# Mutations in a minibinder designed against a Paramecium trafficking protein particle complex subunit

Target sequence: MKNTIKYICLLDSKNVPIICRNYENFDEAYIELTINTQCDLIDLAYQISPNNGYMGQIGIMNELKIFGFMSMTENKIIMICTKEEKRPKDLLKQIYDLYKSYILNPFFEEKNLQDLLKKIDDCVNAYNYNDE

Starting binder sequence (94 residues): GEFEEEEEEMVRMMSEFFINLAIRDGIMTPEELKKMLKEIVKEIKEFFEEFEKIEEESGGSPDSKKEREIMIEKGEHRITKKKLKEMAEFKKKQ

Backbone model:
Amino acid sequence: MKNTIKYICLLDSKNVPIICRNYENFDEAYIELTINTQCDLIDLAYQISPNNGYMGQIGIMNELKIFGFMSMTENKIIMICTKEEKRPKDLLKQIYDLYKSYILNPFFEEKNLQDLLKKIDDCVNAYNYNDE
Amino acid sequence: GEFEEEEEEMVRMMSEFFINLAIRDGIMTPEELKKMLKEIVKEIKEFFEEFEKIEEESGGSPDSKKEREIMIEKGEHRITKKKLKEMAEFKKKQ
């Protein structure tokens, strides 16, 4: 079992968390501070260079890496993973595509948030168990 | 030094981050970018030199691994945020 993905947070354009998945049992107060810090950095970077998409590694935490993604609608995805993680861009893109299907489909209702959460967890679990 | 691996990772991460940021929007000339990257490397080196000195004066405290990791995280954040603010001011002057 790889278990390289430790935390995922998807936020709206006002930096309010929409989805937070804690796979490593991080202290919630500590992780909330970390996420707020990274959001501030992303906003400053976007102010300088307003480009969307995968931002690469934006920080470190303990011995973990923090990766960022900014959508065209100013949604943010922040992902914390181990050094062994080889394809953070691919996973962030998959998570964003899942989220896009959620918000752009007029037949989705708020009760579908649990379905989206399950799909994200399934994606992460498949990613963590796939050694290839 | 004792933190050579952490220092190298921080230099690599910040260099890649700021190179990509500066190139995407054409904010800086090559000379300006080179100067900024040298300043970043210098600040990272000074951070780890100060940090290493504090660790030696503290006698390499036994349960300080977690404190060390937090201080490195704070140092990285401080340097990155400082340089982002400097870039934002630089862009305003253009």
């Amino acid at each position: 079992m790889k278990n390289t993905i430790k935390y995922i947070c998807l936020l709206d354009s006002k930096n309010v968390p929409i989805i937070c998945r804690n796979y490593e049992n991080f202290d919630e107060a500590y992780i909330e501070l970390t996420i707020n810090t990274q959001c501030d950095l992303i906003d400053l970077a976007y102010q300088i260079s307003p480009n969307n998409g995968y931002m690469g590694q934006i920080g470190i935490m303990n011995e973990l890496k923090i990766f960022g993604f900014m959508s065209m609608t100013e949604n943010k995805i922040i992902m914390i993973c181990t050094k062994e993680e080889k394809r953070p861009k691919d996973l962030l893109k998959q998570i964003y595509d899942l989220y896009k299907s959620y918000i752009l489909n007029p037949f989705f209702e708020e009760k579908n948030l649990q379905d989206l959460l399950k799909k994200i967890d399934d994606c992460v679990n498949a990613y963590n168990y796939n050694d290839e | 030094g004792e933190f050579e691996e952490e220092e190298e990772e921080m230099v690599r991460m910040m260099s890649e981050f700021f190179i990509n940021l500066a190139i995407r929007d054409g904010i800086m000339t090559p000379e300006e970018l080179k100067k900024m990257l040298k300043e970043i490397v210098k600040e990272i080196k000074e951070f780890f030199e100060e940090f290493e000195k504090i660790e030696e004066e503290s006698g390499g405290s036994p349960d300080s691994k977690k404190e060390r990791e937090i201080m490195i995280e704070k140092g990285e954040h401080r340097i990155t945020k400082k340089k982002l603010k400097e870039m934002a001011e630089f862009k305003k002057k253009q």

The target was a trafficking protein particle complex subunit from Paramecium. Its site comprised a helical face running from Tyr30 through Thr37, Asp40, Leu41, Leu44 and Ala45 to Ile48, a loop bearing Ser49 and Asn51, and a largely extended segment from Gln57 to Asn62. All structures and outcomes described here were computed, and none was measured in an assay. Each round mutated the current lead, meaning the best binder so far, beginning with the starting design.

Round 1. When introduced into the starting binder, p.Glu9Leu/p.His77Leu was predicted to impair binding. The mutations replaced polar side chains with leucine in helices 1 and 3. Neither design could be placed reliably on the target, so contacts could not explain the difference. The starting design remained the current lead.

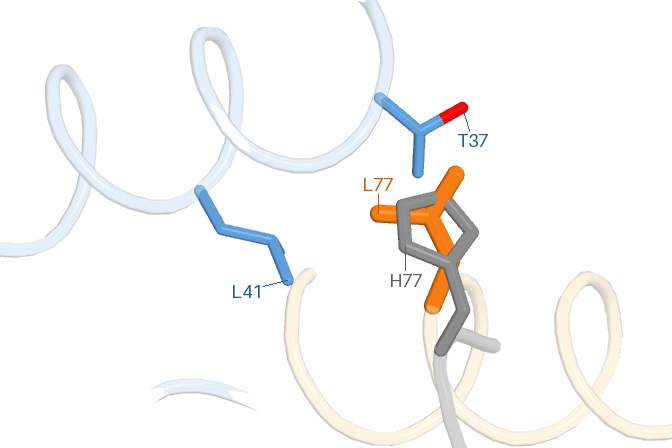
Binder mutation p.His77Leu near target Thr37 and Leu41, with the old side chain in gray, the new one in orange and target residues in blue. Throughout, dashed lines are the polar contacts of just the one model drawn; the description keeps to bonds found in a majority of the models.

Round 2. For the p.Ala88Val variant, binding was expected to be stronger than the current lead's. The binder now took up a well-defined position, with Val88 in helix 3 resting against target Ile48. The larger, branched side chain probably supplied hydrophobic contact that alanine was too short to make. This variant became the current lead.

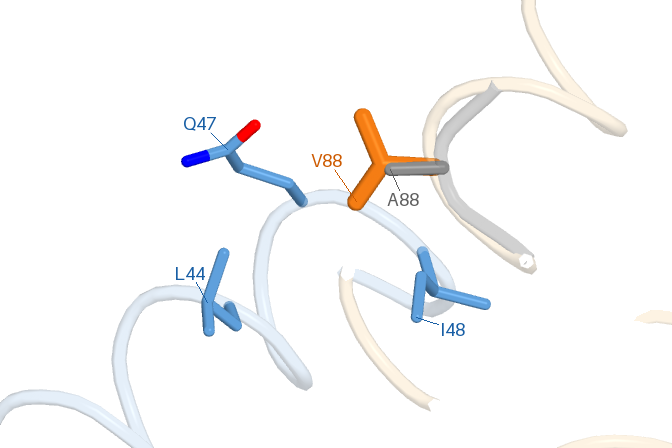
Binder mutation p.Ala88Val with target Leu44, Gln47 and Ile48.

Round 3. The p.Met87Lys/p.Val88Arg variant was predicted to bind much worse and was discarded. Both original helix 3 residues had lain against target Ile48, whereas the variant had no reliable placement. Two positive charges would plausibly be costly to bury against an aliphatic side chain, although their separate effects were not resolved.

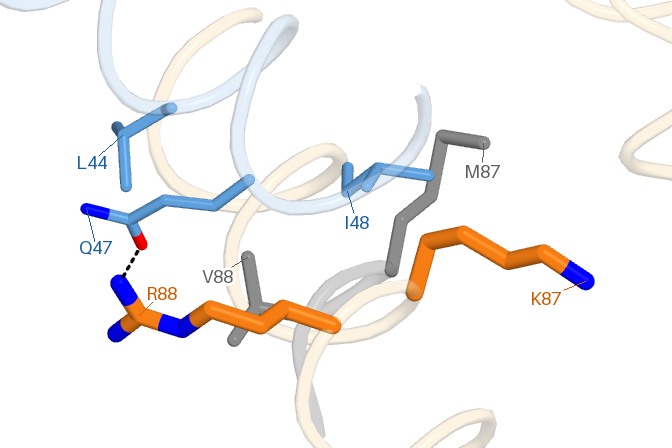
Binder mutations p.Met87Lys/p.Val88Arg with target Leu44, Gln47 and Ile48.

Round 4. According to the model, p.Leu21Pro likely had little effect on binding. Leu21 in helix 1 had contacted target Ala45 and Ile48, while proline only grazed target Ser49. Elsewhere, binder Lys81 gained a salt bridge to target Asp40, and binder Glu73 lost its hydrogen bond to the backbone of target Asn62. These changes may have offset one another. The mutation was not kept.

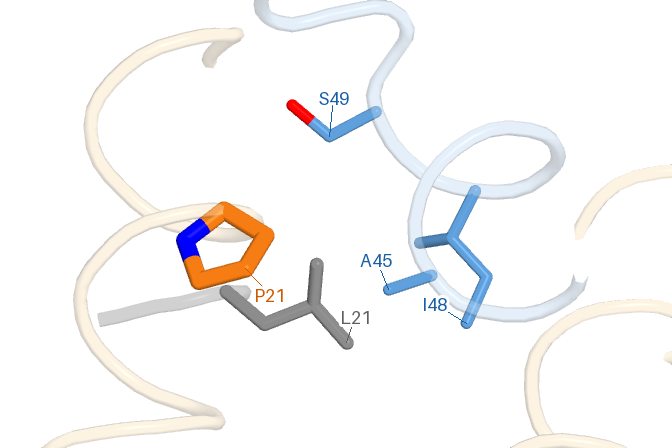
Binder mutation p.Leu21Pro with target Ala45, Ile48 and Ser49.

Round 5. With p.Met71Pro, predicted affinity worsened sharply. Binder Met71 had made no consistent target contact, yet the variant could no longer be positioned with confidence. Proline lacks the amide hydrogen needed for helical hydrogen bonding, so it may have distorted helix 3 and displaced the contacting residues nearby. Methionine was retained.

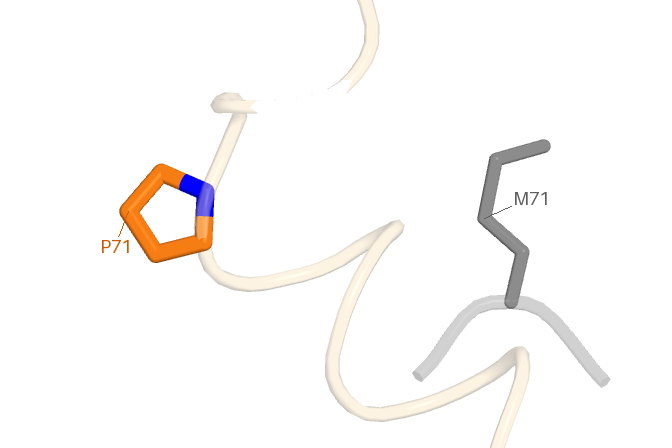
Binder mutation p.Met71Pro, superimposed on the earlier design's pose, with no target residue near enough to be drawn.

Round 6. The computed effect of p.Glu73Gln/p.His77Tyr, both in helix 3, was to strengthen binding. Gln73 preserved the hydrogen bond to target Tyr30 and exchanged contacts with target Met61 and Asn62 for hydrogen bonds to target Thr34 and the Ile60 backbone. Tyr77, like histidine, lay against target Thr37 and Leu41, but also hydrogen-bonded to target Asp40, which gained a salt bridge from binder Lys81. The donor capacity of glutamine and the longer reach of tyrosine may each have helped. Both mutations entered the current lead.

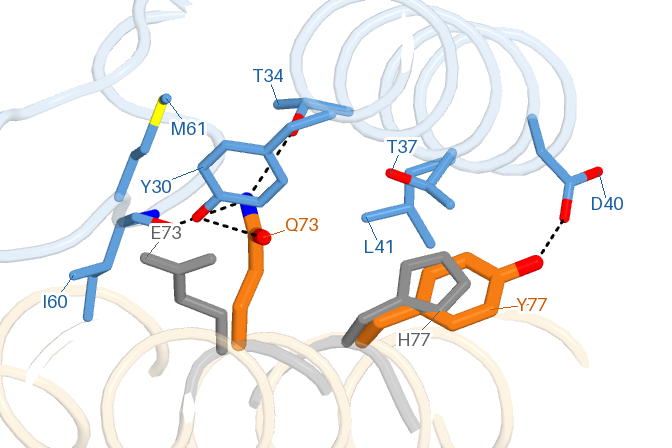
Binder mutations p.Glu73Gln/p.His77Tyr with target Tyr30, Thr34, Thr37, Asp40, Leu41, Ile60 and Met61.

Round 7. When introduced into helix 1, p.Arg12Asn/p.Phe17His was predicted to impair binding severely, and no dependable complex emerged. Arg12 had hydrogen-bonded to target Gln57, albeit near the like charge of target Lys65, and Phe17 had rested on target Ile58. Losing the hydrogen bond, the nonpolar ring or both presumably outweighed any relief of repulsion. The pair was dropped.

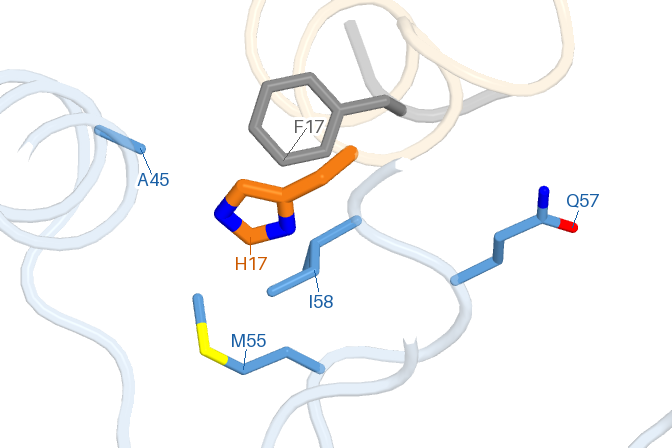
Binder mutation p.Phe17His with target Ala45, Met55, Gln57 and Ile58.

Round 8. For the p.Phe17Gln/p.Arg24Asn variant, binding was expected to be weaker than the current lead's. In helix 1, Gln17 kept only marginal contact with target Ile58, and Asn24 merely brushed target Ser49 and Asn51, where arginine had leaned on Asn51. Binder Asp25 lost its hydrogen bond to target Ser49, although binder Glu76 gained contacts with target Gly59 and Ile60. As in round 7, poorer hydrophobic cover of target Ile58 was a plausible but unisolated cause. Neither mutation was kept.

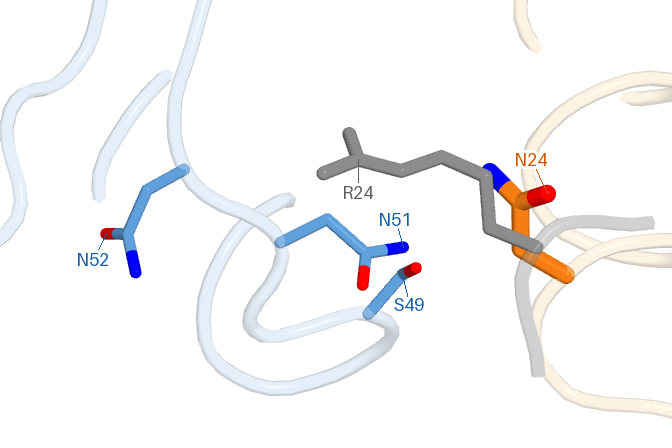
Binder mutation p.Arg24Asn with target Ser49, Asn51 and Asn52.

Round 9. The p.Arg24Glu variant was predicted to bind about as well as the current lead and was not adopted. Glutamate hydrogen-bonded to target Asn51 where arginine had simply packed, while binder Asp25 lost its bond to target Ser49. Tolerance of a charge reversal suggested that this uncharged stretch of the target loop had little need for arginine.

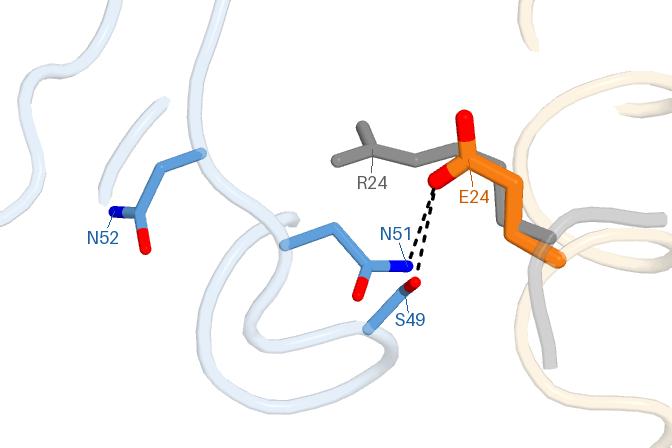
Binder mutation p.Arg24Glu with target Ser49, Asn51 and Asn52.

Round 10. With p.Leu84Glu, predicted affinity fell steeply and the binder's placement became uncertain. Leu84 in helix 3 had nestled among target Leu41, Leu44, Ala45 and Ile48. A carboxylate there would have to shed water without finding a compensating partner, which probably accounted for the loss. Leucine was retained.

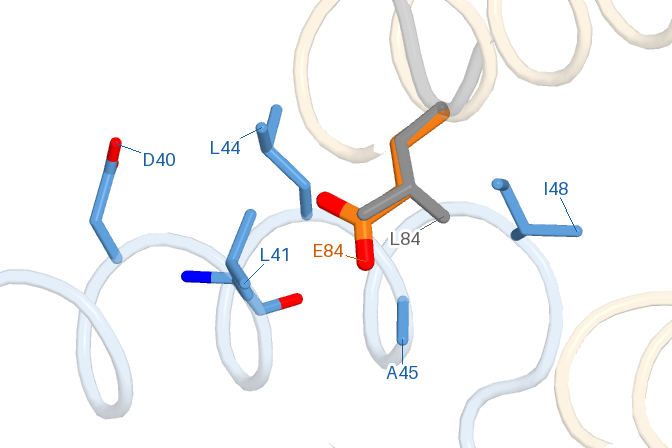
Binder mutation p.Leu84Glu, superimposed on the earlier design's pose, with target Asp40, Leu41, Leu44, Ala45 and Ile48.

Round 11. The modelled effect of p.Arg24Met/p.Tyr77His was to weaken binding. Met24 gave up the contact with target Asn51 and only skimmed target Ser49 and Asn52. His77 still met target Thr37 and Leu41 but made no hydrogen bond to target Asp40. Because binder position 24 had tolerated glutamate, the missing tyrosine bond seemed the likelier cause, though methionine was not tested alone. The current lead was unchanged.

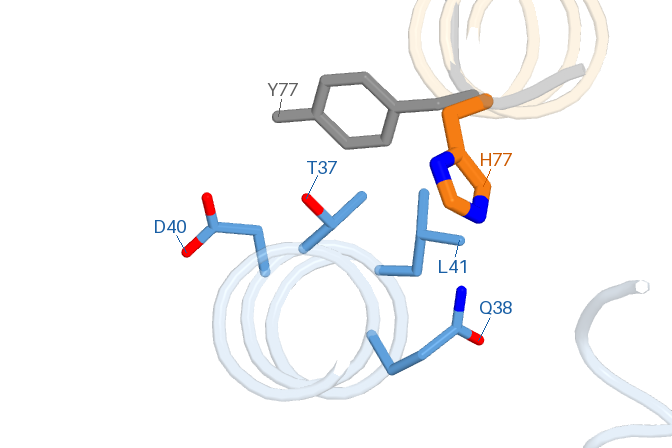
Binder mutation p.Tyr77His with target Thr37, Gln38, Asp40 and Leu41.

Round 12. When introduced into helix 3, p.Thr80Met/p.Met87Leu was predicted to improve binding greatly. Each position kept its partner, target Leu41 for residue 80 and target Ile48 for residue 87. Methionine is longer and less polar than threonine, and leucine is less flexible than methionine, so either may have fitted this nonpolar surface better. Binder Glu76 gained contact with target Gly59 and a hydrogen bond to the target Ile60 backbone. Binder Arg12 no longer sat near the like charge of target Lys65, while binder Lys81 lost contact with target Leu44. The variant became the current lead.

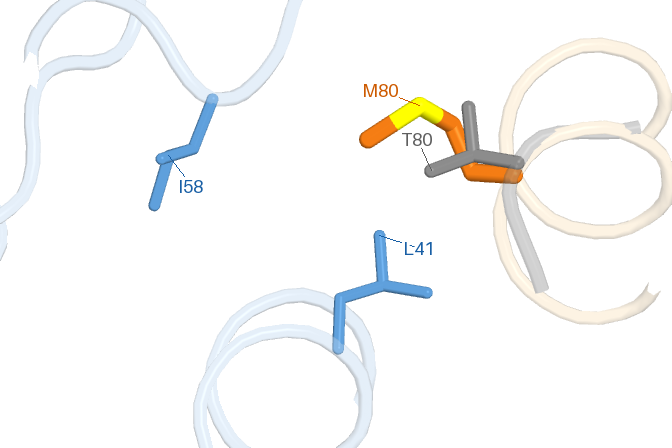
Binder mutation p.Thr80Met with target Leu41 and Ile58.

Round 13. For the p.Glu5Lys/p.Ile54Tyr/p.Lys66Leu/p.Glu76Gln variant, binding was expected to be stronger than the current lead's. Positions 5 (helix 1) and 54 (helix 2) had no persistent target contact before or after. In helix 3, Leu66 kept the contact with target Tyr30 and added target Asp27, while Gln76 lost target Gly59 but still packed against target Ile60 and bonded to its backbone. Target Tyr30 gained contact with binder Glu69 and lost its hydrogen bond to binder Gln73. Better nonpolar packing around that ring was one possible explanation, but no single mutation could be credited. All four were carried forward.

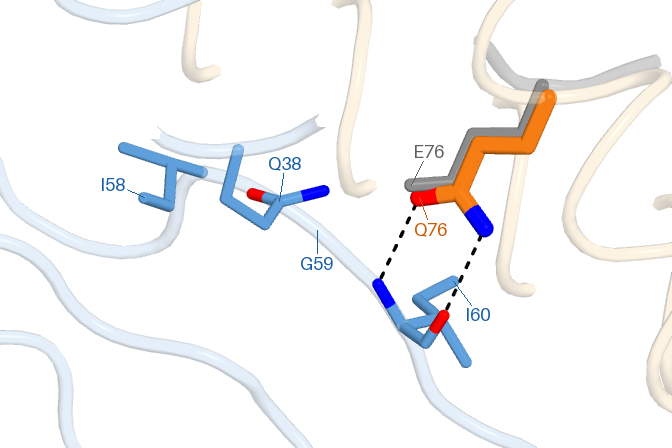
Binder mutation p.Glu76Gln with target Gln38, Ile58, Gly59 and Ile60.

Round 14. The p.Glu6Gln/p.Asp25Asn variant was predicted to bind about the same and was set aside. Neither residue at position 6 in helix 1 engaged the target steadily. In the loop after that helix, Asp25 had hydrogen-bonded to target Ser49 and Asn51, whereas asparagine bonded to the backbone of target Ile48 and packed against Ile48 and Ser49. Binder Ile27 and Leu84 lost contact with target Ile48. The rearrangement appeared to be a roughly even exchange.

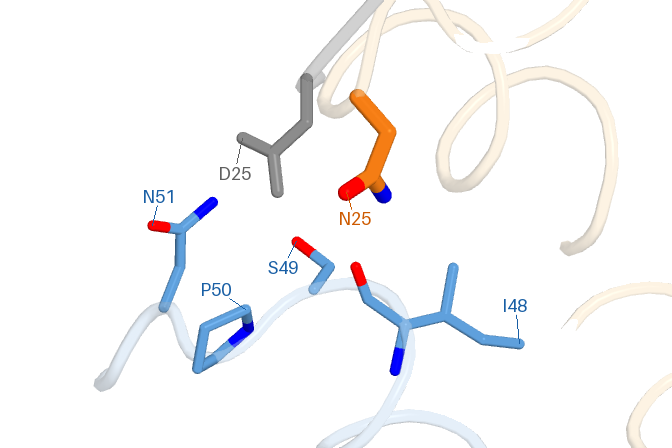
Binder mutation p.Asp25Asn with target Ile48, Ser49, Pro50 and Asn51.

Round 15. In the model, p.Phe17Met/p.Tyr77Ser/p.Val88Tyr/p.Lys91Ile bound much worse and was rejected. Met17 made only glancing contacts where phenylalanine had covered target Ile58. Ser77 still reached target Thr37 but lost Asp40 and Leu41. Further along helix 3, Tyr88 touched target Gln47 as well as Ile48, and Ile91 stayed against target Ile48 without the backbone hydrogen bond that lysine had made. Removal of two aromatic contacts and of hydrogen bonds plausibly contributed, in unknown proportions.

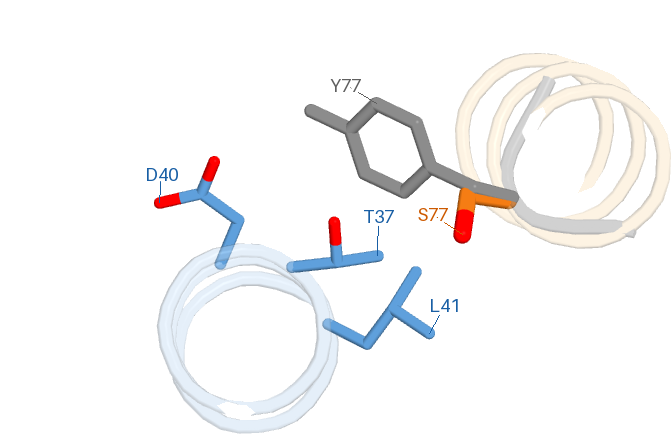
Binder mutation p.Tyr77Ser with target Thr37, Asp40 and Leu41.

Round 16. According to the model, p.Arg24Glu/p.Asp25Asn likely left binding essentially unchanged. Position 24 touched the target loop only lightly in either form. Asn25 lay against target Ile48 and Ser49 without the hydrogen bonds of aspartate, suggesting that those bonds added little, perhaps because water could replace them. Binder Met13 gained contact with target Ile58, while binder Ile27 and Leu84 again lost target Ile48. The pair was not adopted.

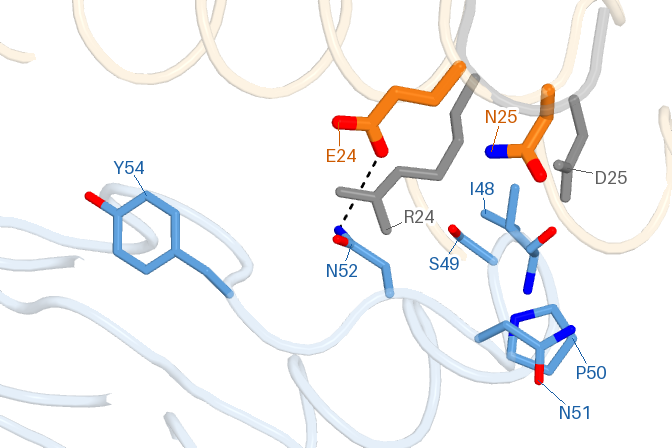
Binder mutations p.Arg24Glu/p.Asp25Asn with target Ile48, Ser49, Pro50, Asn51, Asn52 and Tyr54.

Round 17. With p.Glu9Ile/p.Met13Ser/p.Glu69Ile/p.Gln76Thr, predicted affinity worsened greatly, and no reliable binding mode remained. In helix 1, Glu9 had scarcely reached target Ile60, whereas Met13 had lain across target Gln57, Gly59 and Ile60. In helix 3, Glu69 had hydrogen-bonded to target Asn62, and Gln76 to the target Ile60 backbone. The new side chains may have lost hold of this segment, and three β-branched residues may also have destabilized the helices. The variant was discarded.

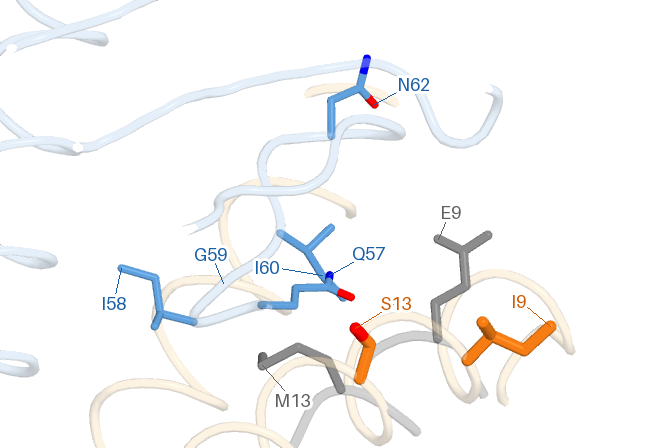
Binder mutations p.Glu9Ile/p.Met13Ser, superimposed on the earlier design's pose, with target Gln57, Ile58, Gly59, Ile60 and Asn62.

Round 18. The computed effect of p.Glu69Ala was to leave binding much as it was. Alanine still touched target Tyr30 but lost both the packing and the hydrogen bond with target Asn62. Those contacts therefore seemed dispensable, and their loss alone was unlikely to explain round 17. The current lead kept Glu69.

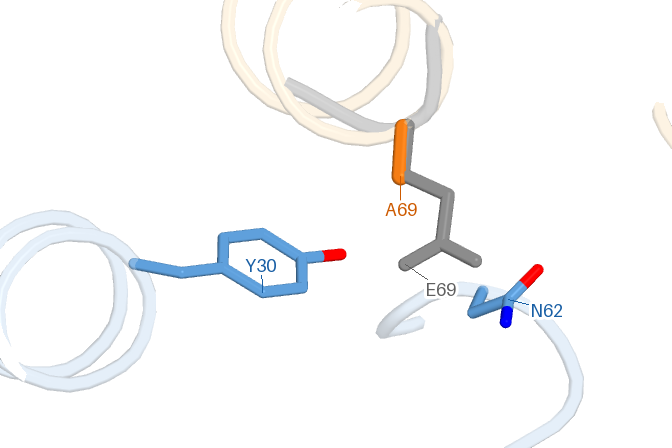
Binder mutation p.Glu69Ala with target Tyr30 and Asn62.

Round 19. When introduced into helix 1, p.Met13Val/p.Phe18Leu was predicted to impair binding. Val13 met target Gln57, Gly59 and Ile60 as methionine had, and position 18 made no lasting target contact in either form. Binder Arg12 and Phe17 gained contacts while binder Asp25 and Leu84 lost some, so the interface offered no clear explanation. The low helix propensity of valine or altered packing within the binder might have been responsible. Neither mutation was kept.

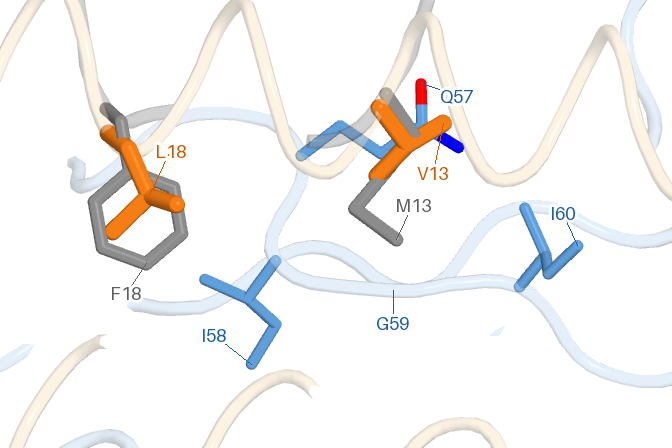
Binder mutations p.Met13Val/p.Phe18Leu with target Gln57, Ile58, Gly59 and Ile60.

The best design was the one obtained in round 13, which combined the mutations of rounds 2, 6, 12 and 13. It had a confidently modelled interface and was predicted to bind far better than the starting design.

Final binder sequence: GEFEKEEEEMVRMMSEFFINLAIRDGIMTPEELKKMLKEIVKEIKEFFEEFEKYEEESGGSPDSKLEREIMIQKGQYRIMKKKLKELVEFKKKQ

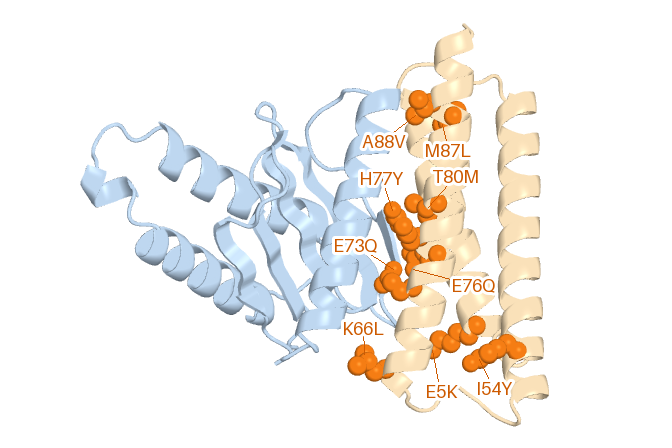
The whole final complex, with the target in pale blue, the binder in pale orange and side chains that differ from the start as orange spheres.

Overall, the predictions favored a binder helix presenting nonpolar side chains to target Leu41, Leu44, Ala45 and Ile48. Binder Met80, Leu84, Leu87 and Val88 filled this role, with single mutations supporting Leu84 and Val88 and a paired change supporting the other two. Beside them, the favored design engaged target Asp40 through the hydroxyl of binder Tyr77 and the positive charge of binder Lys81. It covered target Gln57 to Ile60 with the large hydrophobic binder residues Met13 and Phe17, and surrounded target Tyr30 with binder Leu66, Glu69, Ile70 and Gln73. Binder Gln76 and Lys91 supplied hydrogen bonds to the target backbone at Ile60 and Ile48, respectively. Support for these flanking preferences came only from combined mutations or modelled contacts.

Binder positions 21, 24, 25 and 69 tolerated at least one substitution with little predicted change. The predictions disfavored charged side chains facing the hydrophobic patch (glutamate at binder position 84, or basic residues at 87 and 88 together) and proline at position 71 within helix 3. They also disfavored every combination that removed binder Met13, Phe17 or Tyr77.